# Hemagglutinin minibinder: a design notebook

The target is a hemagglutinin from Enterobacterales; the sequence may cover only one domain.

Target sequence: MNEFLKQPDFGSQIKGNTQKTSKMYDGQSIYSAKSDIDKYIKKGDQIYLDGDHKNHLEIFDKRGNFRVVLNLDGSINDAKTKAAEGRKLK

Starting binder sequence: NPPPSKYQEAALNYFSYYVNVIEHATTDAEVEDAFREIDEDQAEFTREIRADPKASKEDLRVLRNVFRTLRILLKKRRKVVALMRANQ

This is the structural model for those sequences.
Amino acid sequence: MNEFLKQPDFGSQIKGNTQKTSKMYDGQSIYSAKSDIDKYIKKGDQIYLDGDHKNHLEIFDKRGNFRVVLNLDGSINDAKTKAAEGRKLK
Amino acid sequence: NPPPSKYQEAALNYFSYYVNVIEHATTDAEVEDAFREIDEDQAEFTREIRADPKASKEDLRVLRNVFRTLRILLKKRRKVVALMRANQ
């Protein structure tokens, strides 16, 4: 996560518009969106970097319901989004 | 202990989100926005639970306790923010 947040463009948008929380999932810190970010992240969404390969973001809403998987450039990862449907963030 | 229902899990997610919002609020506008958002989220969540015939009385009880606790914390934060303003 820290290395992604240092990158320009999407990494900087996430860094500037999220707040790190004390919540952890799969060894990764959860960040909450302080505002709408680009097209796919809404204020209050919960965000974490994939723990396995650290090459995509998983987005959940305030209730912990899965929304979408984003690549690190901010584009939708369609295959991983379909694979993750119905997941819950606890 | 039975596992938490989807509504109880959602209530805990709201709690985590709003605790973080409260801890980082530094202006009166941020505090008042949080009160408004809490009211809207509780109202929406309550309607969804009441519309679900599978929901339990415990689901509503947990929801109410979570949002009551959040309002207590936010009222305390309001006093902290007022002190921050007075010391500018």

Nothing here was measured at the bench: the structures and the effects of every mutation are the output of a structure prediction model.

## Y14→L with S16→D

Both mutations sit on the binder's helix 1. In the baseline, here the starting design, Y14 packs against target K62 and R63 and hydrogen-bonds to R63, while S16 has no lasting target contact.

Predicted affinity increases, so L14 and D16 both enter the baseline. L14 still packs on K62 and R63, and its backbone now hydrogen-bonds with the backbone of K62. D16 forms a salt bridge with K23. Binder E37 also gains a salt bridge to K62, though Y17 loses its packing on S32. The added acid facing a lysine probably helps, but the two mutations were not separated.

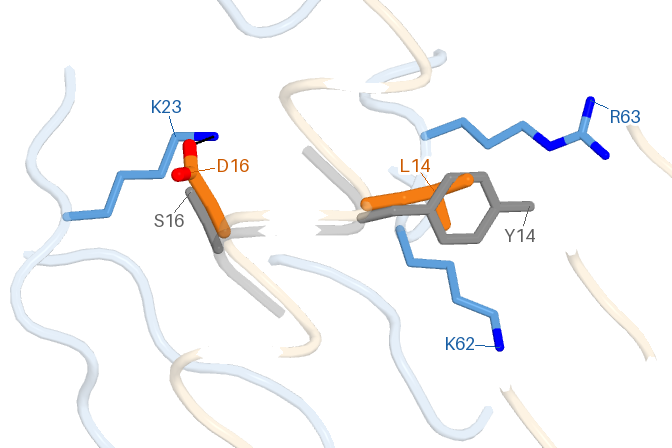
Y14→L and S16→D beside target K23, K62 and R63, with the old side chains gray, the new ones orange and the target's residues blue. These views use one predicted model apiece and draw its polar contacts as dashes; the text goes by what most predictions agree on, which may be fewer bonds.

## N13→D with E37→I

N13, on helix 1, hydrogen-bonds to target K23 and Q46 and to the backbone of L89, and packs on R63 and G64. E37, on helix 2, forms salt bridges with K43 and K62.

This design is expected to be a much weaker binder, and the baseline stands. D13 gains a salt bridge to K88 but loses N13's hydrogen bonds; I37 only packs on K43. The whole pose shifts, and D16 and H24 lose contacts too. A likely contributor is that isoleucine has no charge to offer two lysines.

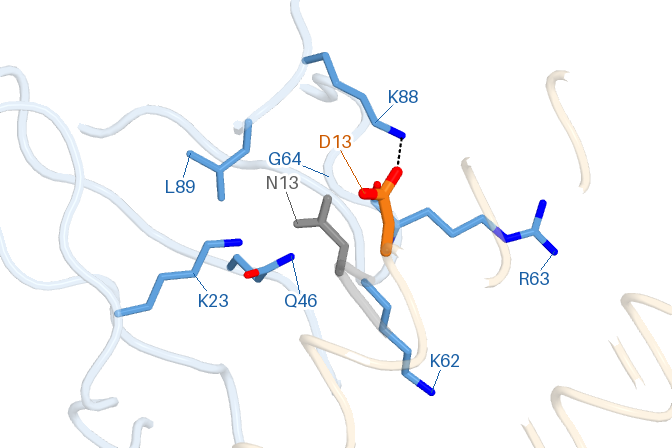
N13→D near target K23, Q46, R63, K88 and L89.

## N13→Y with L14→F

These neighbors on helix 1 both change to aromatics. N13 has the polar contacts just described, with K23, Q46 and the L89 backbone. L14 packs on K62 and R63 and pairs with K62 through its backbone.

The predicted effect is strongly negative, and neither mutation is kept. The model gives no trustworthy placement for this variant, so its new contacts cannot be read. One plausible reason is size: tyrosine is far bulkier than the asparagine it replaces.

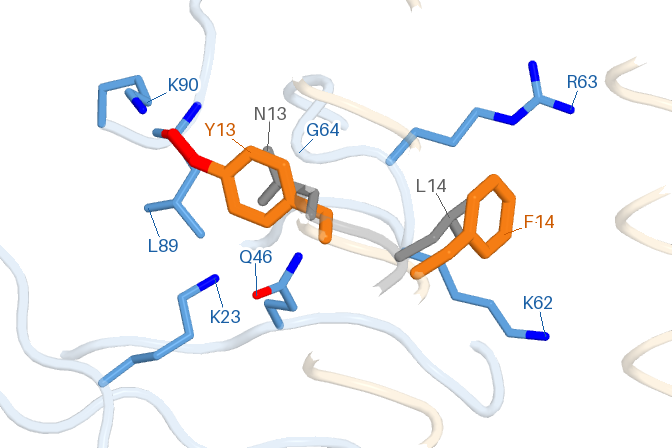
N13→Y and L14→F near target K23, Q46, K62, R63 and L89.

## F45→W with E48→R

Both positions are on helix 2 and both meet target R63: F45 packs against it, and E48 forms a salt bridge with it.

The pair is predicted to be severely damaging, and the baseline is unchanged. The pose is too uncertain to show what W45 and R48 would touch. R48 would bring a positive charge toward a positive R63, which probably costs binding; the share due to W45 is unknown.

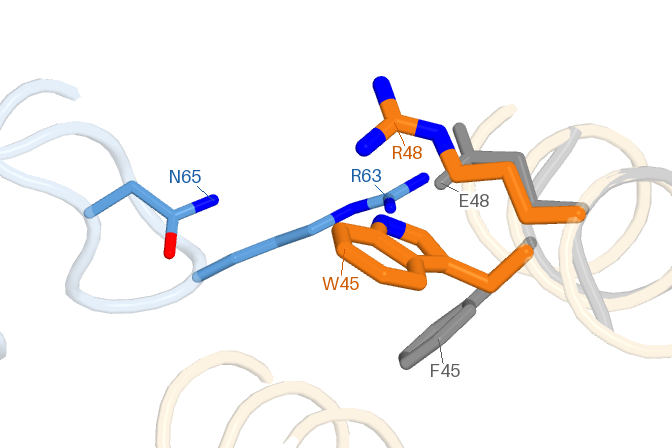
F45→W and E48→R laid onto the earlier design's pose, near target R63 and N65.

## Y17→N with E37→R

Y17, on helix 1, packs on target G44 and K62. E37, on helix 2, bridges K43 and K62.

Predicted affinity decreases sharply, and Y17 and E37 remain. No reliable interface emerges for the variant. Both changes look unfavorable on simple chemistry: asparagine lacks tyrosine's broad aromatic surface, and arginine would repel the two lysines that E37 attracts.

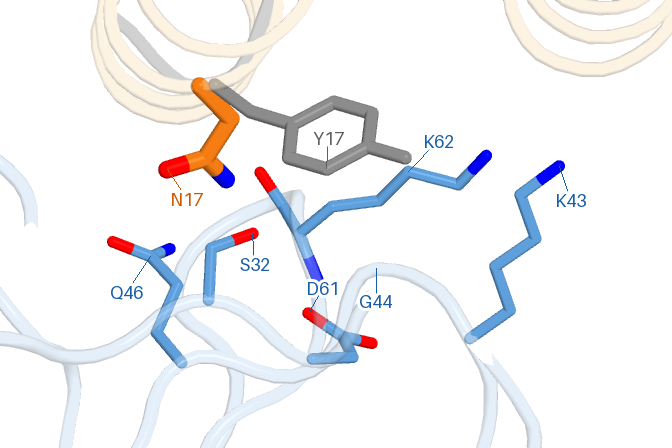
Y17→N laid onto the earlier design's pose, near target K43, G44, Q46 and K62.

## D33→Q with F45→W

D33, on helix 2, makes no lasting target contact in the baseline. F45 packs on R63.

The design is expected to be a far weaker binder, so the baseline carries on as before. Here the pose is readable: Q33 only grazes K43, and W45 still packs on R63. Binder E9 gains a salt bridge to K90, while E37 loses the one to K62. These contacts do not account for so large a drop.

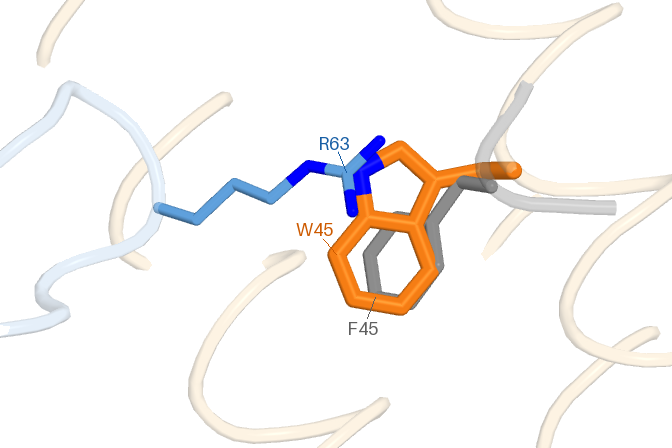
F45→W beside target R63.

## Y17→W with F45→W

Two aromatics, one on each helix, become tryptophan. Y17 packs on G44 and K62; F45 packs on R63.

This combination is expected to hurt badly, and both original aromatics stay. The model cannot place the variant with confidence. Tryptophan keeps the aromatic character but is larger than either residue it replaces, so crowding is a reasonable guess.

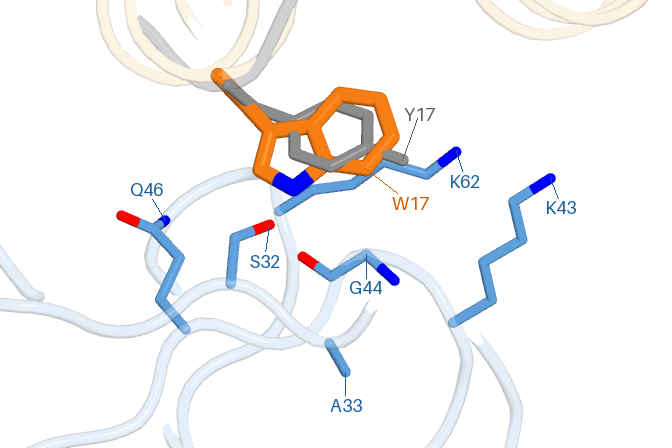
Y17→W laid onto the earlier design's pose, near target S32, K43, G44, Q46 and K62.

## F45→H with E48→K

F45 and E48 change together again, and in the baseline both still meet R63, by packing and by a salt bridge.

Predicted affinity falls steeply; the baseline keeps F45 and E48. What H45 and K48 would contact is unresolved. As with arginine at 48, lysine swaps attraction to R63 for likely repulsion, although histidine at 45 may also contribute.

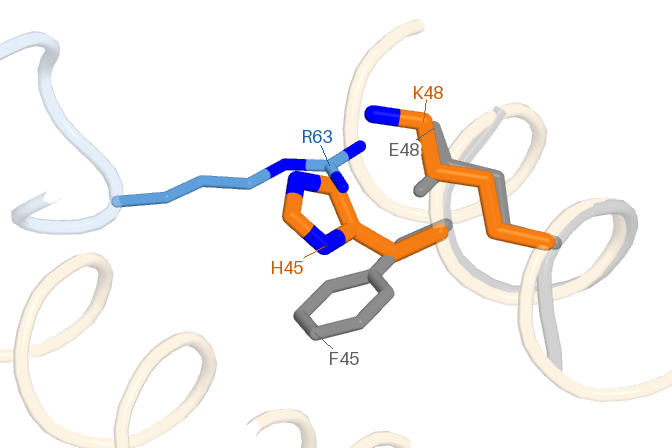
F45→H and E48→K laid onto the earlier design's pose, near target R63.

## D16→S with D33→E

D16, on helix 1, packs on K23 and forms a salt bridge with it. D33, on helix 2, has no steady partner.

The pair is predicted to be tolerated, with essentially no change, and the baseline is not updated. S16 loses touch with K23, whereas E33, one carbon longer than aspartate, forms a salt bridge with K43. E9 gains K90 and E37 loses K62. Salt bridges lost and gained may roughly cancel.

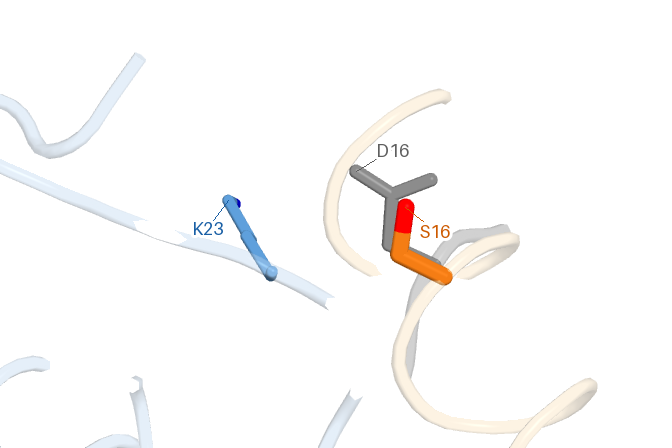
D16→S near target K23.

## D16→Q with Y17→K

D16 forms its salt bridge with K23, and the adjacent Y17 packs on G44 and K62.

The predicted effect is strongly negative, and the baseline holds. The variant has no dependable pose. Lysine at 17 would replace an aromatic ring with a positive charge near K62, a likely source of repulsion; Q16's part cannot be judged from this pair.

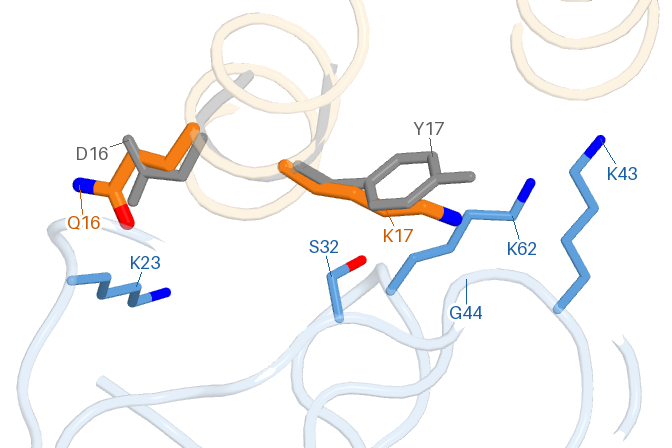
D16→Q and Y17→K laid onto the earlier design's pose, near target K23, G44 and K62.

## N20→H with F45→Q

N20, on helix 1, packs on target T21. F45, on helix 2, packs on R63.

The design is expected to be a weaker binder, a plain loss, and both mutations are dropped. Yet the local contacts grow: H20 reaches Q19 as well as T21, and Q45 adds a hydrogen bond to its packing on R63. Elsewhere, D16 no longer packs on K23 and E37 loses its bridge to K62, which may be part of the cost.

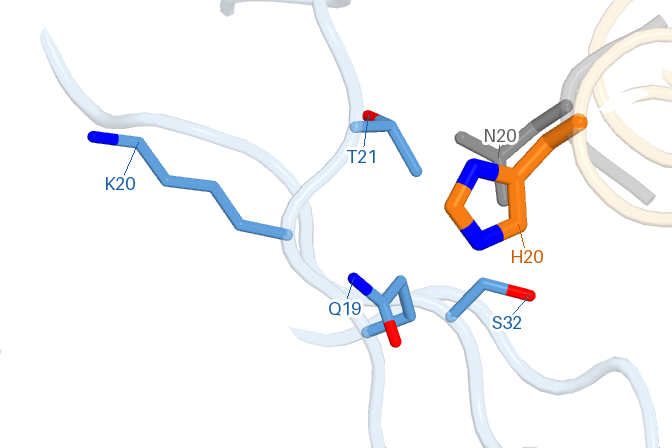
N20→H near target Q19, K20, T21 and S32.

## N20→Q with D41→A

N20 packs on T21. D41, on helix 2, forms a salt bridge with K62.

This pair is predicted to be highly damaging, and N20 and D41 stay. The variant's interface cannot be read with confidence. Alanine has no charge with which to hold K62, a likely part of the loss, while the effect of the longer Q20 remains open.

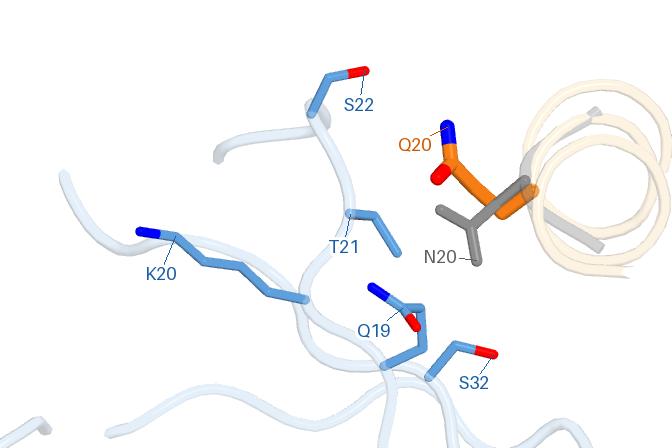
N20→Q laid onto the earlier design's pose, near target Q19, K20, T21 and S32.

## A10→D with Y17→S

Both residues are on helix 1. A10 packs on R63, and Y17 packs on G44 and K62.

Predicted affinity drops greatly, leaving the baseline in place. D10 does gain salt bridges to R63 and K88. S17, however, keeps only K62, through packing and a hydrogen bond to its backbone, and N13 loses its hydrogen bonds to K23 and Q46. The new charge pairs apparently do not make up for losing the aromatic ring and N13's contacts.

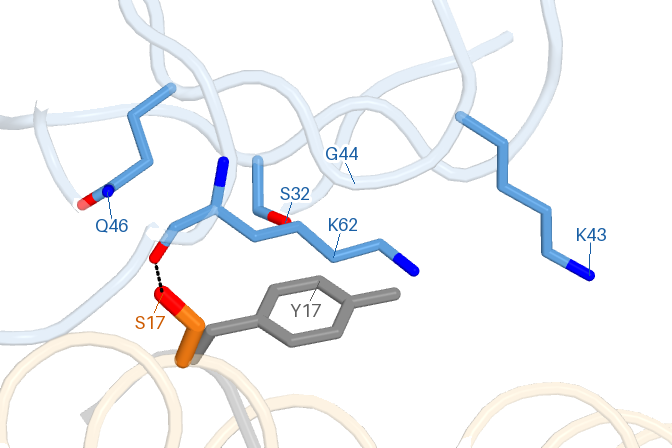
Y17→S near target S32, K43, G44, Q46 and K62.

## D16→Q with F45→M

D16 packs on K23 and forms a salt bridge with it; F45 packs on R63.

The pair is predicted to be advantageous, and Q16 and M45 join L14 in the baseline. Q16 exchanges the salt bridge for a hydrogen bond to K23, and M45 still packs on R63. E9 gains a salt bridge to K90, but L14's backbone bond and E37's bridge, both to K62, disappear. Methionine's flexible, nonpolar chain may suit R63 well, though this pair does not isolate it.

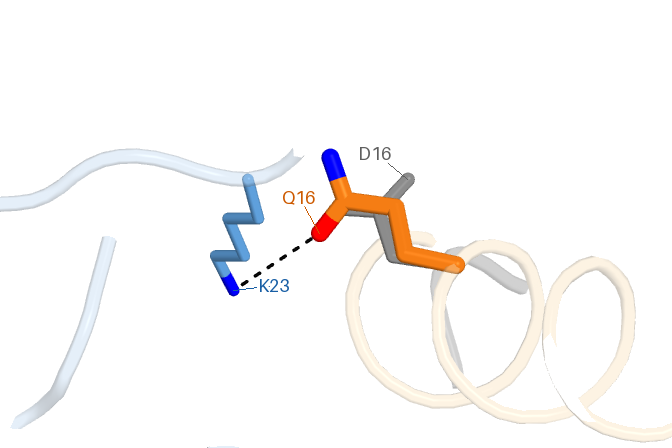
D16→Q near target K23.

## A10→W with N13→W

Two small helix 1 residues become tryptophan. A10 packs on R63. N13 hydrogen-bonds to K23, Q46 and the backbones of R63 and L89, and packs on R63 and G64.

The design is expected to be far weaker, and the baseline keeps both residues. The model offers no firm placement. Such large side chains probably do not fit where alanine and asparagine sit so close to the target.

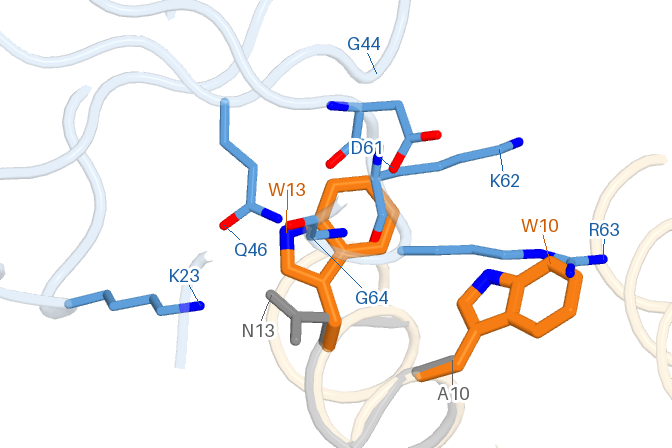
A10→W and N13→W laid onto the earlier design's pose, near target K23, Q46, R63 and G64.

## L14→F with E37→K

L14 packs on K62 and R63. E37 now forms a salt bridge with K43 alone.

The mutations are expected to hurt severely, and the baseline does not move. The predicted pose is unreliable. K37 would set one lysine against another, K43, so repulsion is a likely factor; F14 could add to it, but the pair does not tell.

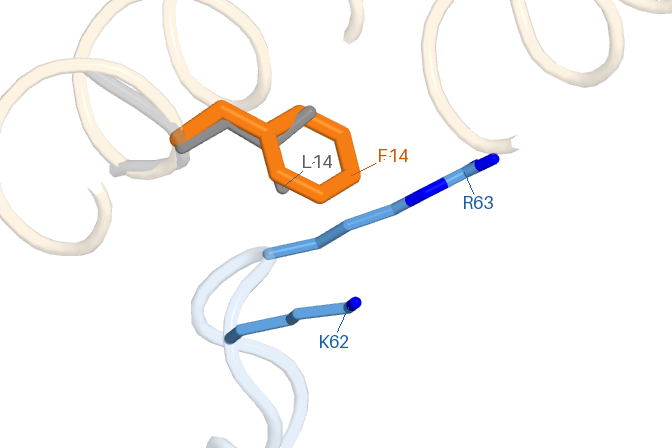
L14→F laid onto the earlier design's pose, near target K62 and R63.

## Q16→H with D33→E

Q16 packs on K23 and hydrogen-bonds to it. D33 still lacks a steady target contact.

This design is expected to be a stronger binder, and H16 and E33 are carried forward. H16 has only a marginal contact with K23, and N13 loses its hydrogen bond to Q46. E33 forms a salt bridge with K43, the clearest gain and a plausible reason for the improvement. The same D33→E change made no net difference beside S16, so its value may depend on context.

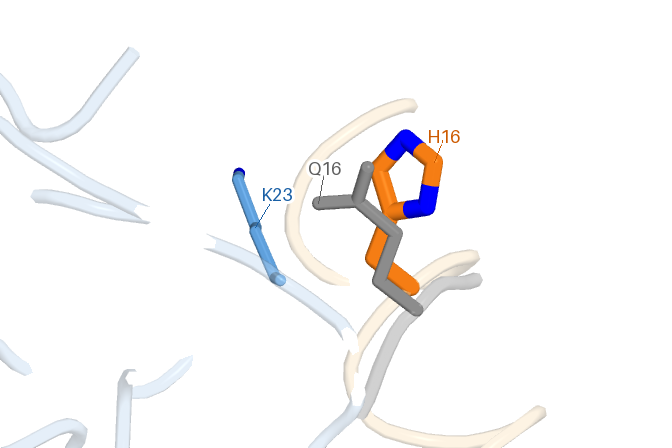
Q16→H near target K23.

## E9→Y with Y17→H

E9, near the start of helix 1, forms a salt bridge with K90. Y17 packs on G44 and K62.

Predicted affinity decreases greatly, and neither mutation is retained. Y9 packs on G64, K88 and L89 and hydrogen-bonds to the L89 backbone, and H17 still packs on G44 and K62. N13 regains Q46, but N20 loses T21. Losing E9's charge opposite K90 may matter, yet the contacts do not fully explain the size of the drop.

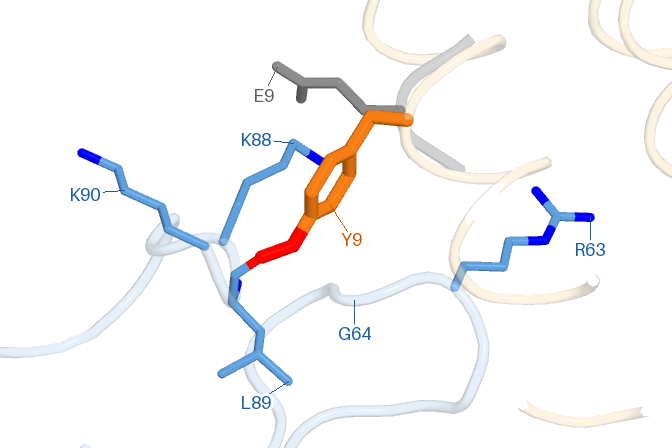
E9→Y near target R63, G64, K88, L89 and K90.

## S5→T with L12→Y

S5 lies in the loop before helix 1 and L12 on the helix itself. Neither touches the target steadily.

The predicted effect is close to neutral, so the baseline stays as it is. T5 and Y12 also make no steady target contact, which fits the lack of change.

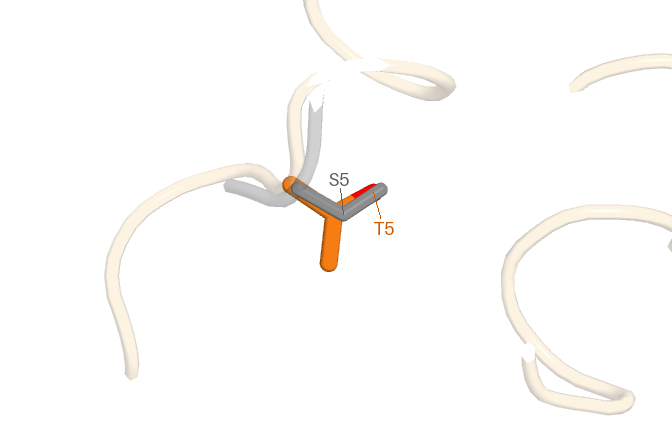
S5→T, with no target residue close enough to be drawn.

## The best design

The best design carries Y14→L, S16→H, D33→E and F45→M, and its predicted affinity is far higher than the start's.

Best binder sequence: NPPPSKYQEAALNLFHYYVNVIEHATTDAEVEEAFREIDEDQAEMTREIRADPKASKEDLRVLRNVFRTLRILLKKRRKVVALMRANQ

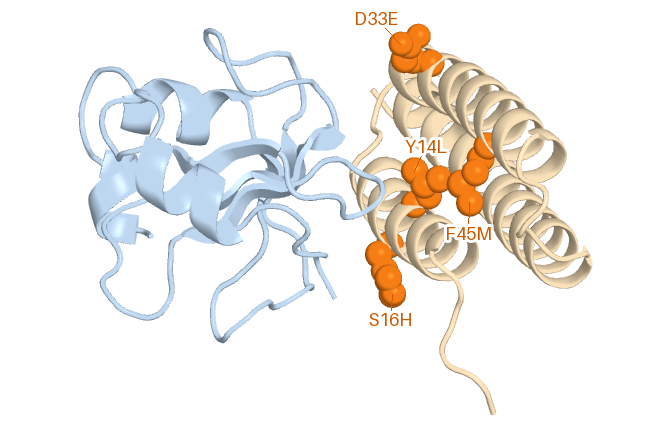
The whole complex, with the target pale blue, the binder pale orange and the side chains that differ from the start shown as orange spheres.

## What this target wants from a binder

The target's face is rich in positive charge, and the predictions favor acids opposite it. On helix 2, E33 and E37 pair with K43, D41 with K62, and E44 and E48 with R63; on helix 1, E9 pairs with K90. Avoid lysine or arginine at 37 and 48: every design with one is predicted to be much weaker, though always with a second mutation present.

Acids are not welcome everywhere. Designs with D10 or D13 gain salt bridges and still fare far worse. Keep position 10 small, and keep N13, whose compact, neutral side chain reaches K23 and the backbones of R63 and L89. Aspartate, tyrosine and tryptophan at 13 all appear in much weaker designs.

Position 17 favors tyrosine against G44 and K62; asparagine, tryptophan, lysine, serine and histidine all accompany large losses. Leucine at 14 and methionine at 45 supply nonpolar packing around K62 and R63. Phenylalanine at 14 and tryptophan at 45 are best avoided, although no design tests either alone.

Position 16 is more forgiving: aspartate, glutamine and histidine each appear in an improved design, so a strong hold on K23 seems optional. N20 is best left alone, since both replacements come in weaker pairs. Positions 5 and 12, away from the target, offer little to gain.